Target, a bacterial acyl carrier protein: MTNSQDIAQRVRQVLAQQARLSHDALTLDDTADLYQAGMTSHASVNVMLALEAEFDVEFPDHMLTRAVFASISAITAAVARLTDA

Starting antibody Fv, numbered sequentially along each chain: VH: EVQLVQSGAEVKKPGASVKVSCKASGYTFTDLNLHWVRQAPGQGLEWIGGIFLFFGKIKYRQKFQGRVTMTADTSTSTVYMELSSLRSEDTAVYYCAREVFYITSTTSYAYFDVWGQGTLVTVSS VL: DVQVTQSPSSLSASVGDRVTITCRSSQSLDSSNGGNFLSWYLHKPGKAPQLLIYEVSNRASGVPDRFSGSGSGTDFTLTISSLQPEDFATYYCMQLVDNIYTFGQGTKVEIK

All structures and binding effects here are computed, and it would take experiments to confirm them.

## Candidate 1

The starting design is our initial reference. What happens if heavy-chain F54V shrinks an aromatic side chain in CDR-H2?

Prediction: Computed affinity falls sharply. F54 rests against target Y35, T65 and R66, whereas the valine variant cannot be placed reliably on the target. Valine is probably too short to cover the same surface.

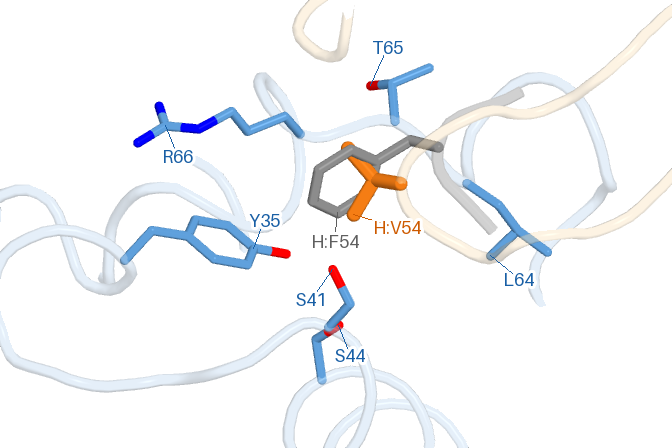
Heavy-chain F54V near target Y35, T65 and R66, with the old side chain gray, the new one orange and target residues blue. The close-ups each come from a single predicted structure, whose polar contacts are dashed; the text goes by what most predictions agree on, which may be fewer bonds.

## Candidate 2

What does a long, positive side chain do in CDR-L1, through light-chain G35K?

Prediction: This is expected to be a weaker binder. Glycine only grazes target R81, while lysine lies against it. Heavy-chain K57 also gains contact with target L64, and light-chain N99 a hydrogen bond to target H62. Bringing like charges together may cost more than these contacts return.

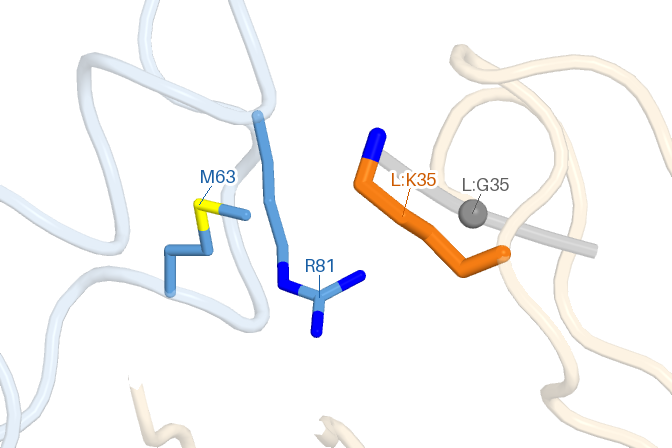
Light-chain G35K beside target M63 and R81.

## Candidate 3

How does the same loop respond to an aromatic ring, light-chain S32F?

Prediction: The modelled effect is negative. Serine skims target L82 and A85, and phenylalanine merely skims P60, M63 and R81 instead. Target H62 loses light-chain F37 and gains heavy-chain E99, while backbone hydrogen bonding to R81 moves from heavy-chain T106 to T104 and T107. The ring seems to disturb the interface without finding a seat.

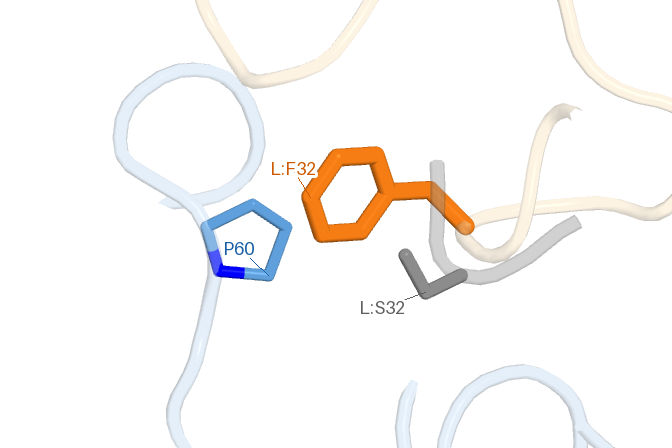
Light-chain S32F near target P60, with the old binder superimposed on the new pose.

## Candidate 4

Suppose heavy-chain F55W enlarges a ring in CDR-H2. Which way does binding move?

Prediction: Computed affinity decreases greatly. F55 nestles into a mostly hydrophobic patch of target V45, L64, T65 and F69. Tryptophan yields no dependable bound structure, suggesting that its fused rings do not fit there.

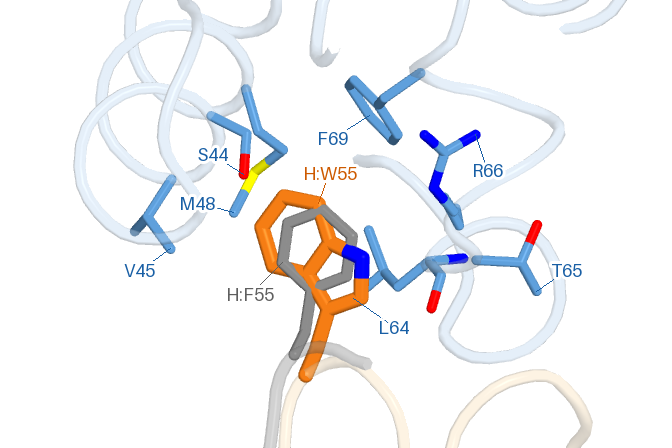
Heavy-chain F55W among target V45, M48, L64 and F69.

## Candidate 5

And heavy-chain F55Y, which adds only a hydroxyl?

Prediction: This too is expected to be a much weaker binder. Phenylalanine's fit against target V45, L64, T65 and F69 again gives way to an uncertain pose. The patch apparently has little tolerance for extra size or a polar group.

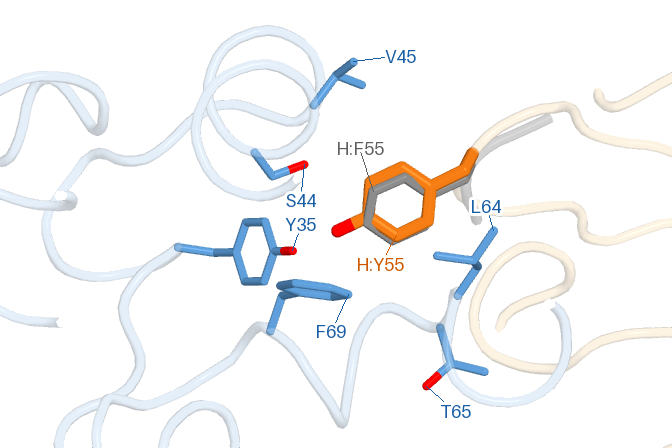
Heavy-chain F55Y with target V45, L64, T65 and F69.

## Candidate 6

What follows from exchanging lysine for histidine in CDR-H2, heavy-chain K57H?

Prediction: The computed effect is strongly negative. K57 lies against target D61 and forms a salt bridge with it, but the variant has no clear binding mode. Histidine, shorter and mostly neutral, probably cannot sustain that pairing.

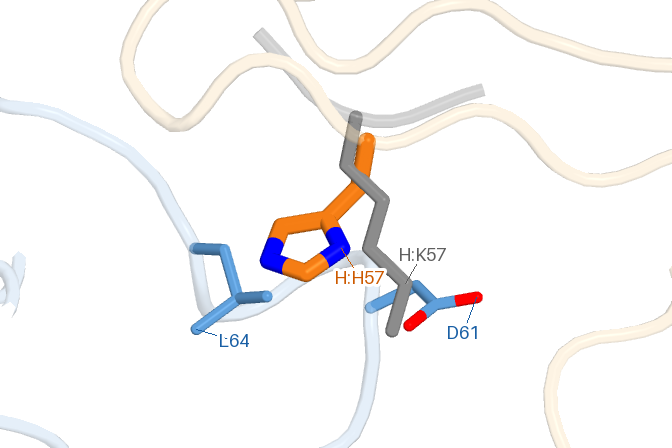
Heavy-chain K57H beside target D61 and L64.

## Candidate 7

In CDR-L3, light-chain L96V shortens a hydrophobic side chain. What would you expect?

Prediction: Modelled affinity falls. Leucine touches target H62, while valine keeps no lasting contact, presumably for lack of reach. Heavy-chain F55 also loses target T65, and heavy-chain T106 its hydrogen bond to target R81. New contacts from heavy-chain D31 and K57 to target R66 and L64, respectively, do not appear to compensate.

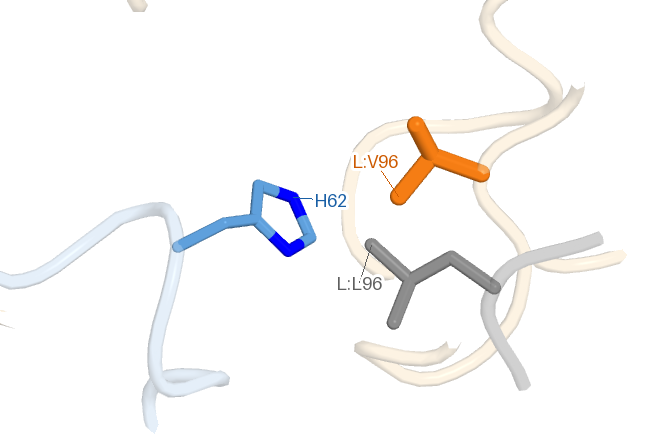
Light-chain L96V next to target H62.

## Candidate 8

What if light-chain N99L makes a polar CDR-L3 position hydrophobic?

Prediction: A far weaker binder is expected. N99 sits against target D61 and hydrogen-bonds to its backbone. Leucine's side chain cannot make that bond, which may be why no reliable complex emerges.

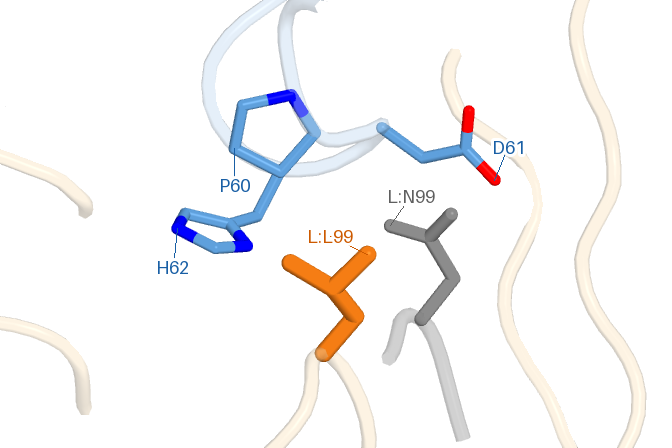
Light-chain N99L with target P60, D61 and H62.

## Candidate 9

Heavy-chain N33D adds a negative charge to CDR-H1 with little change in shape. How does it fare?

Prediction: Computed affinity decreases steeply. N33 brushes target D61, H62, L64 and T65, and the aspartate variant has no trustworthy pose. Repulsion from D61 is plausible, as is a need for the neutral amide itself.

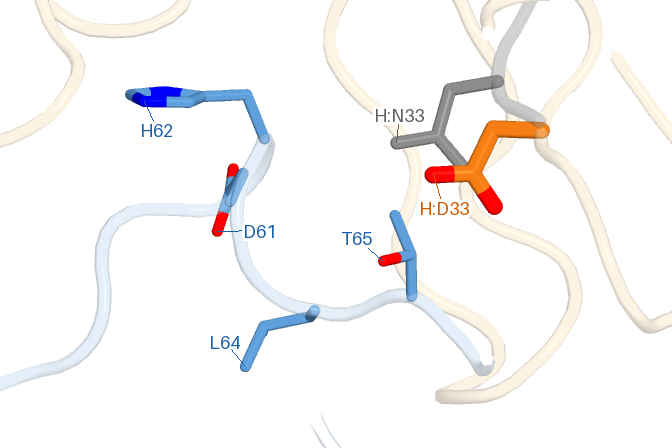
Heavy-chain N33D near target D61, H62, L64 and T65.

## Candidate 10

What comes of trading a CDR-H2 ring for a flexible amide, heavy-chain F52Q?

Prediction: Modelled affinity increases. Phenylalanine contacts target D61, while glutamine reaches L64 as well, and heavy-chain E99 now meets target H62. A flexible chain may follow this surface better than a rigid ring. This candidate becomes the reference.

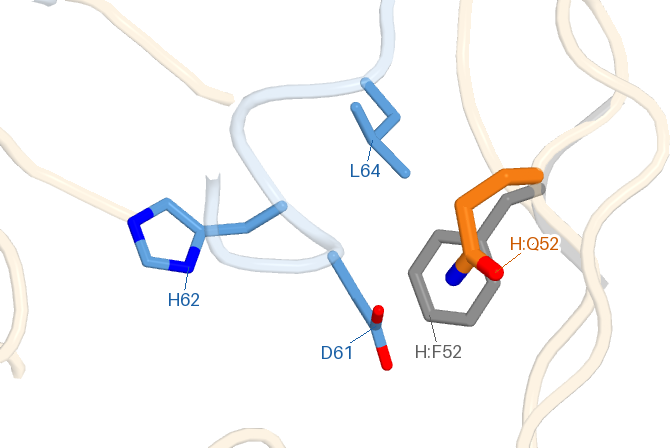
Heavy-chain F52Q with target D61, H62 and L64.

## Candidate 11

Back in CDR-H1, what about a longer, uncharged side chain, heavy-chain N33M?

Prediction: The computed effect is large and negative. Asparagine's faint contacts with target D61, H62, L64 and T65 give way to an unresolved binding mode. Taken with aspartate, this suggests that the position needs something compact, polar and neutral.

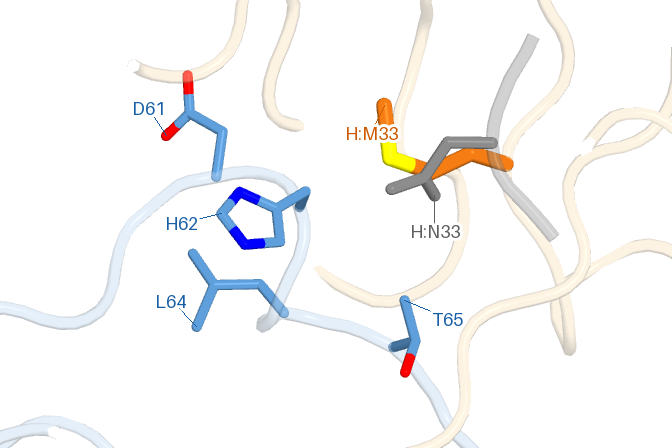
Heavy-chain N33M near target D61, H62, L64 and T65.

## Candidate 12

Heavy-chain F54R puts a long, charged side chain in CDR-H2. What is the result?

Prediction: It is expected to be a much weaker binder. In the reference, F54 lies against target Y35, S41 and R66. With arginine, the antibody sits differently and this residue meets target N46. Since valine also fares badly, the flat aromatic face probably matters.

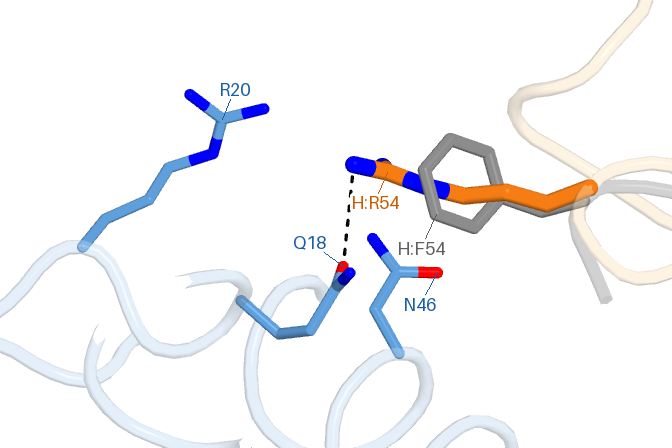
Heavy-chain F54R with target Q18, R20 and N46, the old binder overlaid on the new pose.

## Candidate 13

How does an acidic substitution in CDR-L1, light-chain S31D, play out?

Prediction: Modelled affinity falls a long way. Serine only brushes target R81 and A85, and the variant cannot be positioned with confidence. Aspartate might have been expected to attract R81, so the contacts do not explain this result.

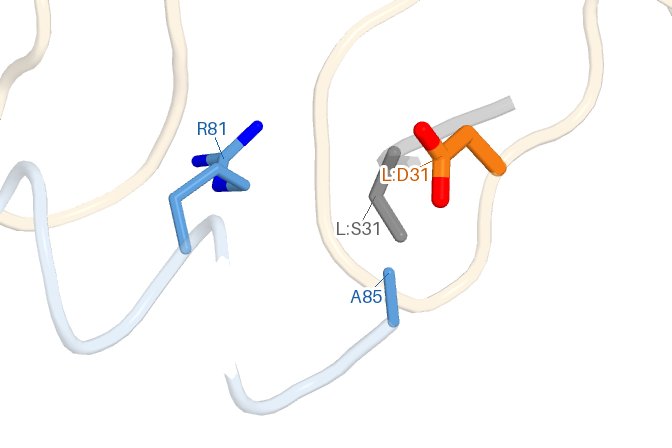
Light-chain S31D near target R81 and A85, with the variant overlaid on the earlier pose.

## Candidate 14

What happens when heavy-chain T104V replaces a hydroxyl with a methyl in CDR-H3?

Prediction: The computed effect is positive. Threonine grazes target A77 and R81, and valine makes no persistent contact. The contacts leave the gain unexplained, though an effect on loop shape is possible. T104V joins F52Q in the reference.

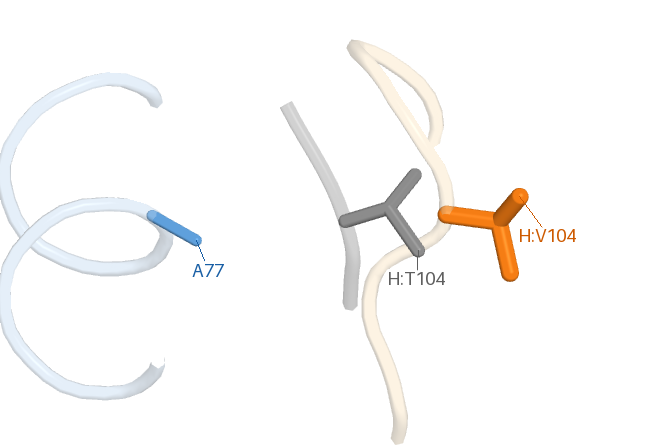
Heavy-chain T104V beside target A77.

## Candidate 15

Heavy-chain Q52M turns a CDR-H2 amide into a thioether. Where does that take us?

Prediction: Modelled affinity rises. Both side chains lie against target D61 and L64. Methionine keeps glutamine's flexibility but is less polar, which probably suits the leucine better. The reference now carries heavy-chain M52 and V104.

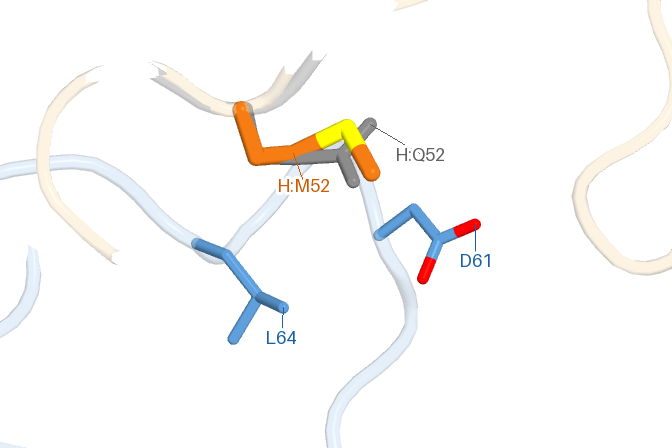
Heavy-chain Q52M with target D61 and L64.

## Candidate 16

What about a small polar ring at that position, heavy-chain M52H?

Prediction: Computed affinity decreases sharply. Histidine keeps target D61 but loses L64, which heavy-chain K57 picks up, and heavy-chain T106 no longer rests against target R81. Like the original phenylalanine, this ring seems less able to reach L64 than a flexible chain.

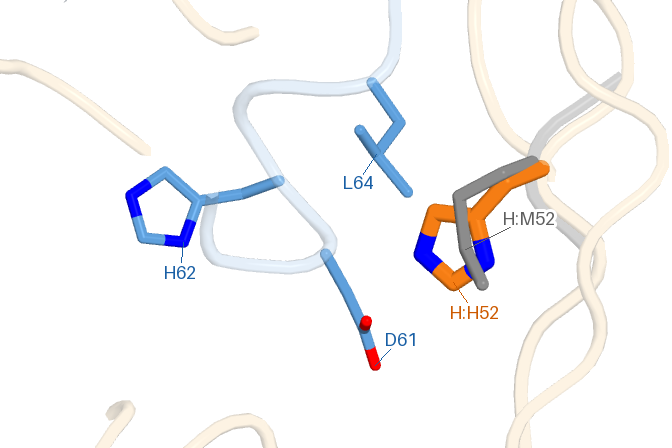
Heavy-chain M52H near target D61, H62 and L64.

## Candidate 17

What does a hydroxyl do on a CDR-H3 ring, in heavy-chain F101Y?

Prediction: Modelled affinity is about the same. Either ring contacts target H62, M63 and V68, although heavy-chain T106 loses its packing against target R81. There appears to be room for the hydroxyl but no reward, and the reference keeps F101.

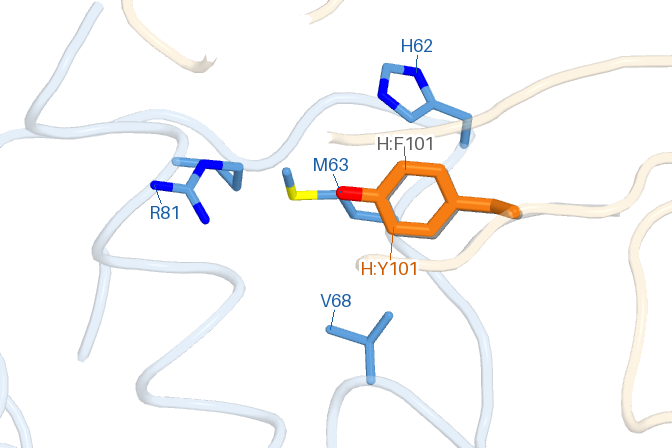
Heavy-chain F101Y among target H62, M63, V68 and R81.

## Candidate 18

Suppose light-chain G34Y adds a bulky side chain to CDR-L1. What then?

Prediction: The computed effect is roughly neutral. Glycine scarcely reaches target R81, and tyrosine holds no stable contact, so the ring probably lies outside the interface. The substitution is not kept.

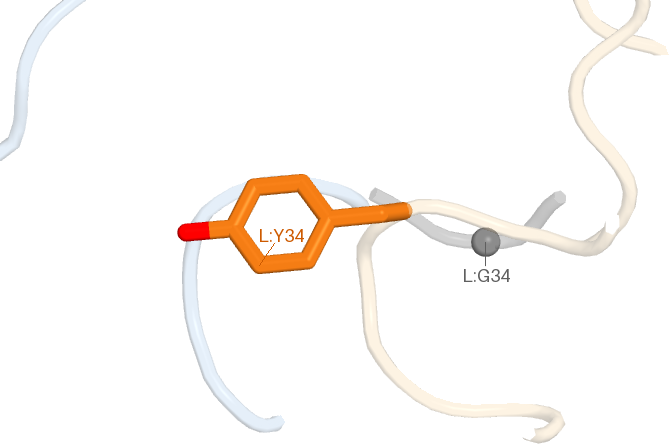
Light-chain G34Y, with the old binder overlaid on the new pose and no target residue close enough to draw.

## What does this target want?

The best design carries heavy-chain F52M, reached through glutamine, and heavy-chain T104V. It is expected to be a much stronger binder than the starting antibody.

Its sequence: VH: EVQLVQSGAEVKKPGASVKVSCKASGYTFTDLNLHWVRQAPGQGLEWIGGIMLFFGKIKYRQKFQGRVTMTADTSTSTVYMELSSLRSEDTAVYYCAREVFYIVSTTSYAYFDVWGQGTLVTVSS VL: DVQVTQSPSSLSASVGDRVTITCRSSQSLDSSNGGNFLSWYLHKPGKAPQLLIYEVSNRASGVPDRFSGSGSGTDFTLTISSLQPEDFATYYCMQLVDNIYTFGQGTKVEIK

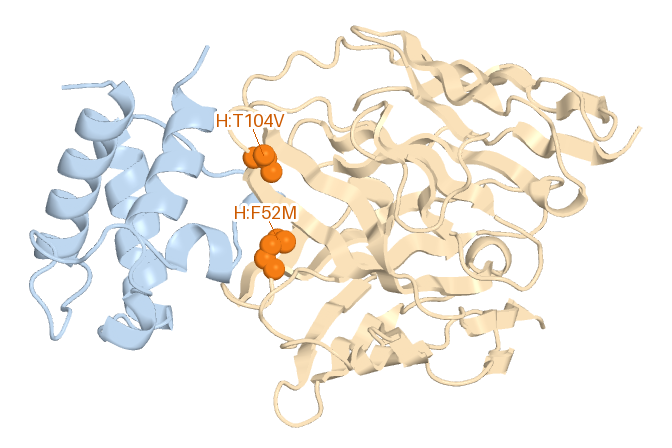
The final complex, with the target pale blue, the binder pale orange and side chains that differ from the start as orange spheres.

In heavy-chain CDR-H2, the predictions favor phenylalanine at 54, against target Y35, T65 and R66, and at 55, against target V45, M48, L64, T65 and F69. Heavy-chain 52 does best with flexible, nonpolar methionine spanning target D61 and L64.

Around target D61, they favor a salt bridge from heavy-chain K57 and a hydrogen bond from light-chain N99 to the target backbone. Target H62 is surrounded by heavy-chain E99 and F101 and light-chain F37 and L96. Here leucine is preferred to valine at light-chain 96, while phenylalanine and tyrosine serve about equally at heavy-chain 101. Heavy-chain I103 and T106, neither varied here, cover the region of target A77, A78 and R81, and valine is favored at heavy-chain 104 despite lacking a lasting contact.

The predictions argue against enlarging heavy-chain F55, removing the ring of heavy-chain F54, placing a ring at heavy-chain 52 or giving up the polar partners of target D61. They also favor keeping heavy-chain N33 and light-chain S31, S32 and G35, where the added charge or bulk lowers predicted affinity even though the original residues hardly touch the target.